The surface this binder covered was mostly helical, with a short stretch of strand and some acidic loop residues along one edge. It belonged to an ABM domain-containing protein from Alphaproteobacteria, and the binder was an antibody Fv. All the structures and outcomes here were computed predictions, with no experimental check.

Target sequence: MKKLSIIRFKPKPEHYGEFVKSLKHFISLPDRKGIVDSFIMTKDEEVFSIVVRHADQLESDSKQGVEYLNTVRHMLQEYNEIDRHTIPLTGDLVE

Starting Fv, numbered sequentially along each chain: VH: QVQLVESGGGVVQPGGSLRLSCAASGFTFSSYSMHWVRQVPGKGLEWVAIIKAEGDITYYADSVQGRFTISRDNSKKTLFLRMNSLRAEDTAVYYCAKILDGGKGGFYWGQGTLVTVSS VL: DIQMTQSPSTLSASVGDRVTITCRASQGIQKFLAWYQQKPGKAPKLLIYKASSLESGVPSRFSGSGSGTEFTLTITSLQPEDFATYYCQQYYDSWTFGQGTKVEIK

Folding the sequences together gives this model.
Amino acid sequence: MKKLSIIRFKPKPEHYGEFVKSLKHFISLPDRKGIVDSFIMTKDEEVFSIVVRHADQLESDSKQGVEYLNTVRHMLQEYNEIDRHTIPLTGDLVE
Amino acid sequence: QVQLVESGGGVVQPGGSLRLSCAASGFTFSSYSMHWVRQVPGKGLEWVAIIKAEGDITYYADSVQGRFTISRDNSKKTLFLRMNSLRAEDTAVYYCAKILDGGKGGFYWGQGTLVTVSS
Amino acid sequence: DIQMTQSPSTLSASVGDRVTITCRASQGIQKFLAWYQQKPGKAPKLLIYKASSLESGVPSRFSGSGSGTEFTLTITSLQPEDFATYYCQQYYDSWTFGQGTKVEIK
């Protein structure tokens, strides 16, 4: 069973290149288990991390994602008081 | 009021080593990622390396990966670049650089220090 | 890496002229582009950020435009102090620079 996640970020303009470089490094880390595919998309100054992974790895990968987020929050704008620095969306992959 | 002052440039033979320093003032040094950017005669500007504020994460241009090491001492407000296995194509003016705040995105630059690699 | 190509490489102009320099990115960079001025023996100085925003203290005769892959820097009435080399720089993914455009006295 596979899950697809879309994680939205809005980098501060002055940190944009650094953030994109940082995210590319994070998605390439070899200790991220269960990843089937990953992509980075940009639109309207937002950056979208798109990840397909095995469902049994969702909790572990989500924990690694939060740990990464905490290292890059200073490069990001807040969406609002509730979502803060990311807007995640995760669902079942339709194959 | 931001000031970045590079030092340690000079003439060195191919295969040699050199360590550059950058003294920073006028901002909270420990809160910023810091960069080295070089200007190669005839080829213009090339980004070289970045070190994050905490000093725990570094990235390098492919052209210098494995030969150069960026480091920092936050207590002394100093940025360093150790350059090993120097080649003729590393000849350049090396600038210490910092991003500009306020949603901009450009660099603020020091005055530069010249490194010449020649036999 | 994102390649930045400037044109022309050298431009001859007279005081009072309108000067246009172009910068082309090898892929879309939205508006994450800066323009710098560099005089001999000096560090580059920021003129324009986010493609079209004028840095504080830069004369209003400088302007920038463009998005995506094509960008321009315009000087509407060239002054003696504007003879210099101009660089574009993308900061969309890492950092890369154009090769420069030298603006010379005709």

At the start, the light chain lay against target P13, Y16, G17, V20 and T42 and formed salt bridges with target K24 and E45. The heavy chain met target E14, E18, K21 and H25. Each mutant was built from the running best and compared with it.

In the presence of light Y91->F/D93->E, predicted binding fell sharply. Light Y91 had made a backbone hydrogen bond with target G17, while light D93 had rested on target V20 and paired with K24. Both mutations were conservative, removing a hydroxyl and lengthening an acid by one carbon, yet the mutant could not be placed reliably on the target. There were no new contacts to show which was responsible.

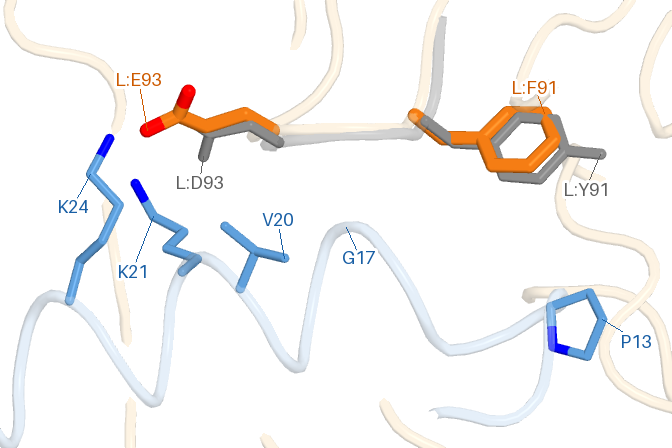
Light Y91->F/D93->E laid onto the earlier pose near target P13, G17, V20, K21 and K24, with old side chains gray, new ones orange and target residues blue. Here and below, any dashes link polar atoms that lie close in one sampled model; the description keeps to bonds found in a majority of the models.

As for heavy G103->S/light S94->D, the pair greatly weakened predicted affinity. Both original residues had hydrogen-bonded through their backbones, heavy G103 to target E14 and light S94 to target G17. Such bonds depend on loop shape, which replacing a glycine or adding a charge might have disturbed, but no dependable pose emerged to confirm that.

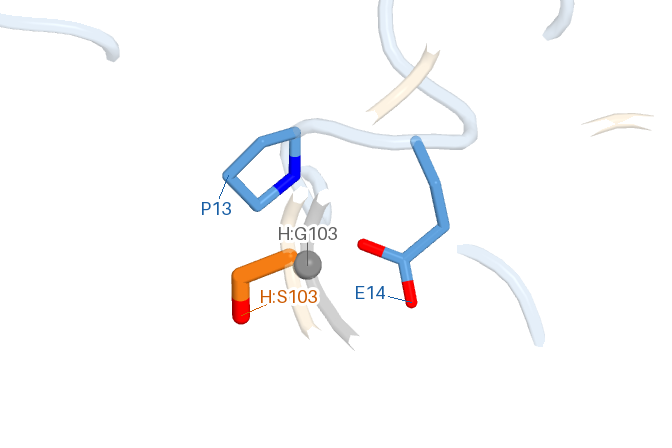
Heavy G103->S beside target P13 and E14.

The binder was next altered by heavy D101->R/G102->E, and its modelled grip tightened. Heavy D101 had made no lasting contact and heavy G102 had only grazed target E14; both replacements merely brushed that glutamate. Arginine may have suited the acidic neighborhood, but an acid arrived beside it, and the contacts did not explain the gain. This mutant became the running best.

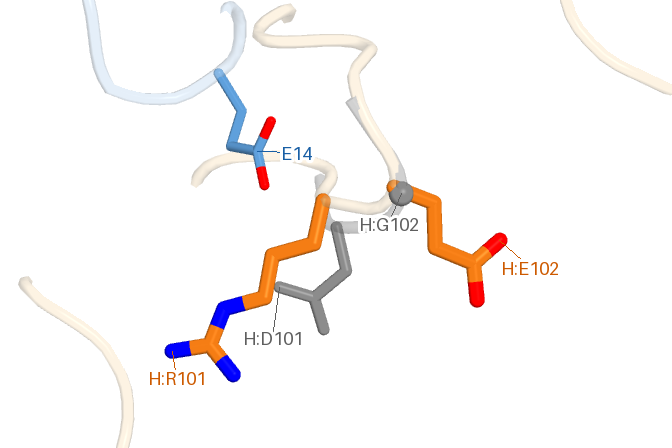
Heavy D101->R/G102->E near target E14.

With light Y92->R/D93->G present, computed binding was much diminished, and the binder's position became uncertain. Light Y92 had leaned on target Y16 and T42 and hydrogen-bonded to the threonine. Arginine offered no aromatic ring for that patch, and glycine at light 93 could not keep the salt bridge to target K24. Either loss could have mattered.

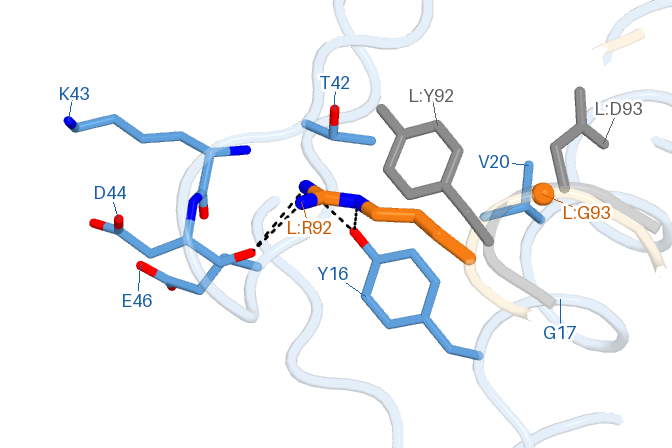
Light Y92->R/D93->G among target Y16, G17, V20, T42, K43, D44 and E46.

Heavy K52->F/light F32->Y lowered predicted affinity a great deal. Heavy K52 had only skimmed the target, whereas phenylalanine settled against target E18 and M75. Light F32 had touched target P13, Y16 and E45, but tyrosine kept only the first two. Target E45 also lost its salt bridge with light K50 and its backbone hydrogen bond with light Q30, suggesting that trouble in this corner outweighed the new heavy-chain packing.

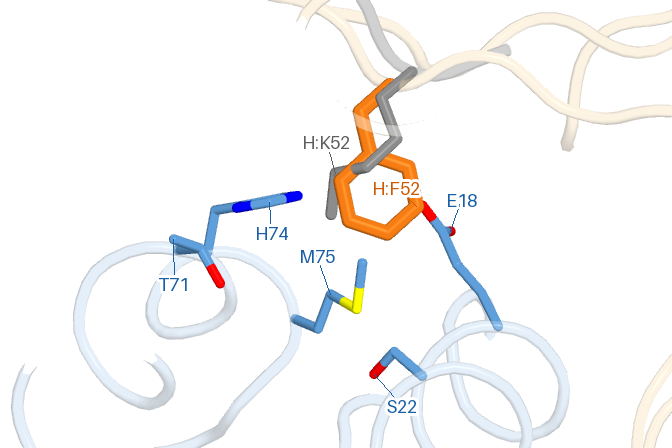
Heavy K52->F with target E18, S22, T71, H74 and M75.

Another mutant carried heavy K52->Y/light F32->Y/light S94->W, and its predicted hold was far looser. Rings replaced the flexible lysine near target M75 and the small serine by target G17, while the phenylalanine beside target E45 again gained a hydroxyl. Crowding was plausible, though the complex was too uncertain to locate any clash.

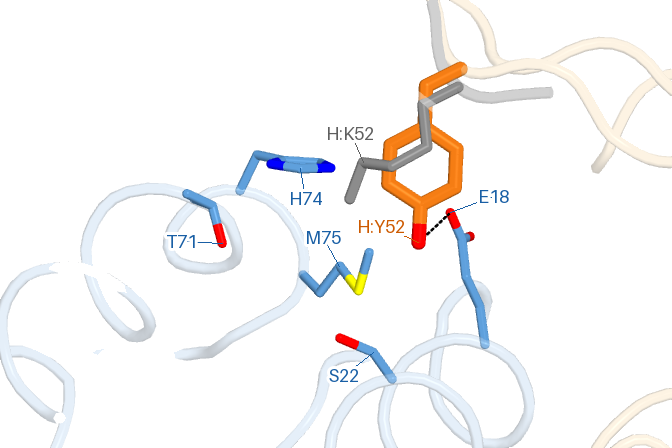
Heavy K52->Y facing target E18, S22, T71, H74 and M75.

In the presence of heavy E102->R/light Y92->P, modelled binding dropped steeply, with no settled pose. Heavy E102 had hardly reached target E14, so the light mutation seemed the likelier cause. Proline removed the ring and hydroxyl that had engaged target Y16 and T42, and it constrained the backbone next to light Y91's bond with target G17.

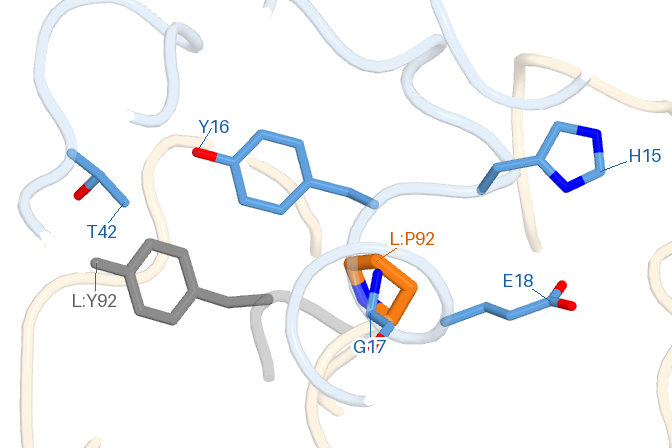
Light Y92->P laid onto the earlier pose beside target H15, Y16, G17, E18 and T42.

For heavy R101->N/light F32->Y, the prediction was much weaker affinity. Asparagine at heavy 101 brushed target E14 just as arginine had. Tyrosine at light 32 again lost contact with target E45, and light Q30 shifted its hydrogen bond from that residue's backbone to target D44's. Seeing this loss with a different partner mutation suggested that the extra hydroxyl fitted poorly here.

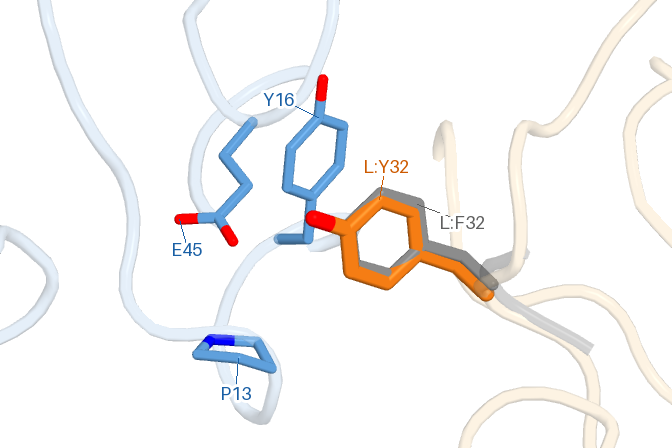
Light F32->Y beside target P13, Y16 and E45.

The binder was changed by heavy Y59->L/light Y91->S, which loosened its computed grip considerably. Heavy Y59 had lain across target K21, S22 and H25, and light Y91 had bonded to target G17. Shrinking both aromatic residues may have removed support on both chains, but without a trustworthy pose their roles could not be read.

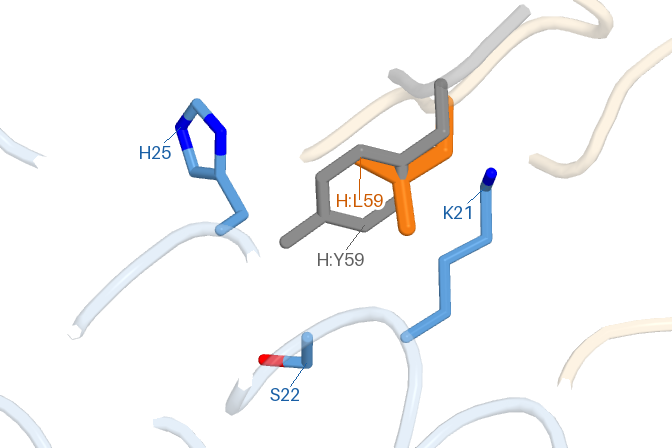
Heavy Y59->L alongside target K21, S22 and H25.

With light F32->L/K50->S in place, predicted binding was greatly reduced. Leucine reached target Y16 but no longer P13 or E45. Serine, short and uncharged, kept neither the lysine's contact with target P13 nor its salt bridge to E45. Hydrogen bonds from light Q30 to target E45 and from heavy S33 to target E18 also disappeared, so the disturbance seemed to spread across the interface.

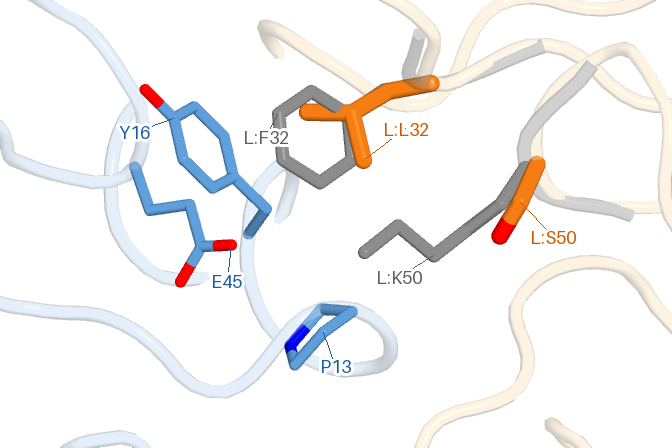
Light F32->L/K50->S with target P13, Y16 and E45.

Heavy S33->H/K104->H cut the expected affinity severely. Heavy S33 had hydrogen-bonded to target E18, while heavy K104 had sat at the fringe of target E14. Histidine might have been too bulky for the serine's place, or a poor substitute for lysine's charge near an acid. No reliable arrangement was found to decide between these ideas.

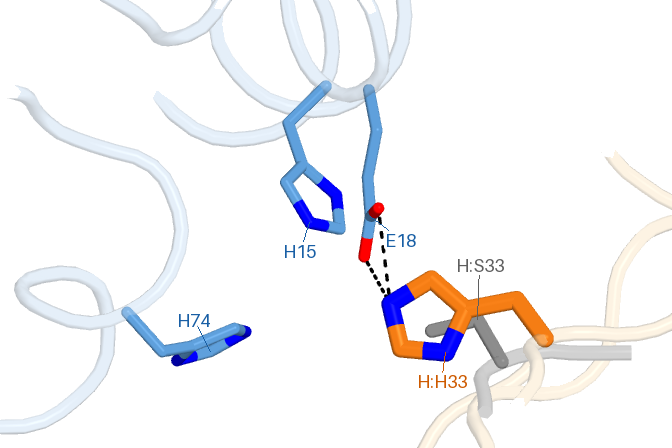
Heavy S33->H near target H15, E18 and H74.

The binder then received heavy K52->F/heavy Y59->L/light W95->F, and its predicted grip grew firmer. Where lysine had made only glancing contact, heavy F52 nestled against target V72, H74 and M75, a largely nonpolar patch suited to a ring. Heavy L59 kept the tyrosine's contacts with target K21, S22 and H25. Light F95 stayed on target E18 but left G17. Meanwhile heavy H35 took over from heavy S33 in hydrogen-bonding to target E18, and heavy I57 met target T71.

All three mutations were carried forward. Both heavy mutations had appeared in much poorer mutants, so their company evidently mattered. The smaller ring at light 95 may have let the interface resettle, or the earlier partners may have done the harm.

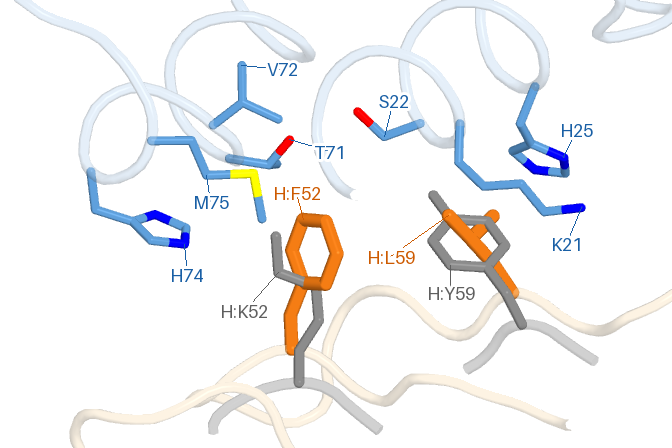
Heavy K52->F/Y59->L with target K21, S22, H25, T71, V72, H74 and M75.

In the presence of heavy I57->F/light Y91->S, computed binding was far weaker. Heavy F57 lay on target S22 and H25 instead of T71, and heavy Y60 lost a backbone hydrogen bond to target K21. Light S91 preserved the backbone bond to target G17, so any cost there probably came from losing the tyrosine side chain, which may have braced the loop.

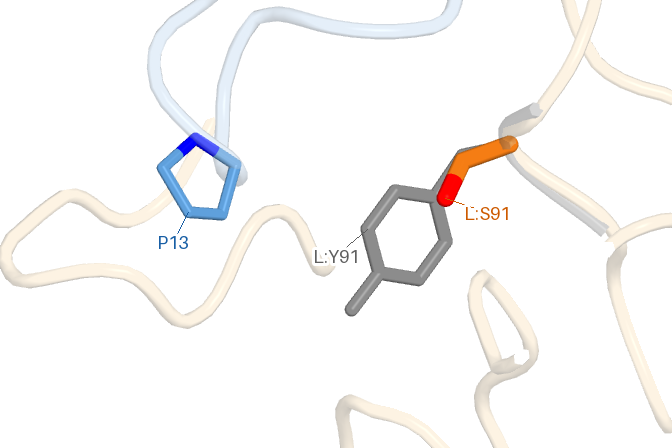
Light Y91->S near target P13.

As for light F32->P/D93->Q, predicted affinity fell a long way, and no clear binding pose remained. Proline removed the aromatic ring that had spanned target P13, Y16 and E45, and glutamine removed the charge opposite target K24. The mutant probably gave up both packing and electrostatic attraction.

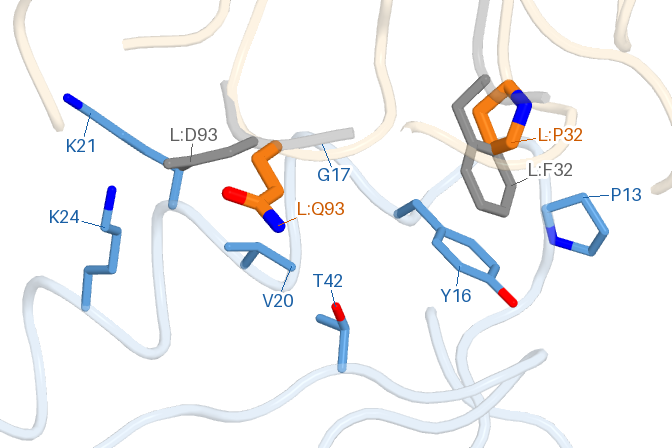
Light F32->P/D93->Q among target P13, Y16, G17, V20, K21, K24 and T42.

The binder was altered by heavy I50->L/D56->N, and its modelled hold strengthened. Leucine lay against target E18 as isoleucine had, and asparagine, like aspartate, scarcely met target T71. Light F95 gained contact with target G17, while heavy I57 slipped off target T71. The differently branched leucine may have improved the fit around target E18, though removing a negative charge could also have helped. Both mutations were kept.

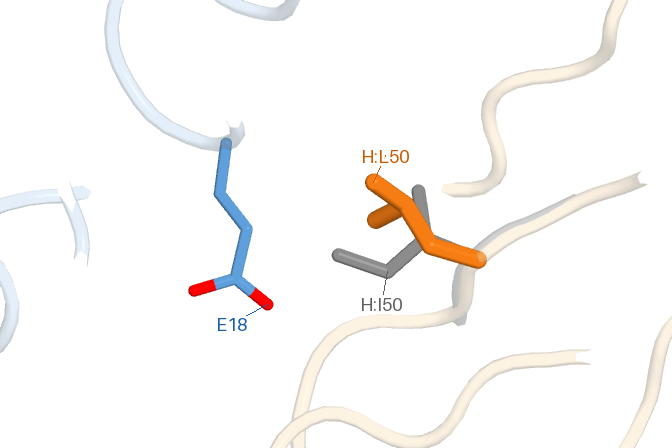
Heavy I50->L beside target E18.

That mutant was the best overall, with a confidently modelled interface and far better predicted binding than the start. It carried heavy I50->L/K52->F/D56->N/Y59->L/D101->R/G102->E and light W95->F.

Final Fv: VH: QVQLVESGGGVVQPGGSLRLSCAASGFTFSSYSMHWVRQVPGKGLEWVALIFAEGNITLYADSVQGRFTISRDNSKKTLFLRMNSLRAEDTAVYYCAKILREGKGGFYWGQGTLVTVSS VL: DIQMTQSPSTLSASVGDRVTITCRASQGIQKFLAWYQQKPGKAPKLLIYKASSLESGVPSRFSGSGSGTEFTLTITSLQPEDFATYYCQQYYDSFTFGQGTKVEIK

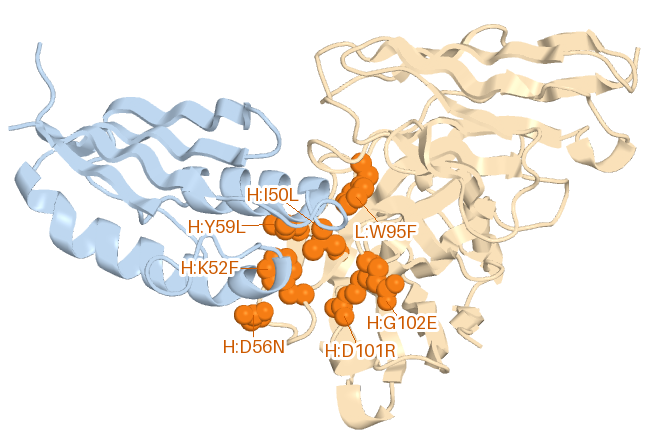
The whole final complex, with the target pale blue, the binder pale orange and side chains that differ from the start as orange spheres.

On the light chain, the predictions favored phenylalanine at 32 against target P13, Y16 and E45, and tyrosine at 92 against target Y16 and T42. Polar partners flanked these rings: light K50 and Q30 for target E45, and light D93 for target K24. Light Y91 and S94 supplied backbone bonds to target G17, as heavy G103 did to target E14.

Elsewhere, the predictions favored a combination of nonpolar side chains: heavy F52 on target V72, H74 and M75, heavy L59 along target K21, S22 and H25, and heavy L50 with light F95 around target E18, whose hydrogen-bond partner was heavy H35. Heavy R101 and E102 were favored as a pair, for no clear structural reason.

The changes to avoid, by these predictions, were those that disturbed the contacts around target E45 or replaced light 32 or 91 through 94, even conservatively. Because every mutant combined mutations, these preferences were firmer for the combinations than for any single residue.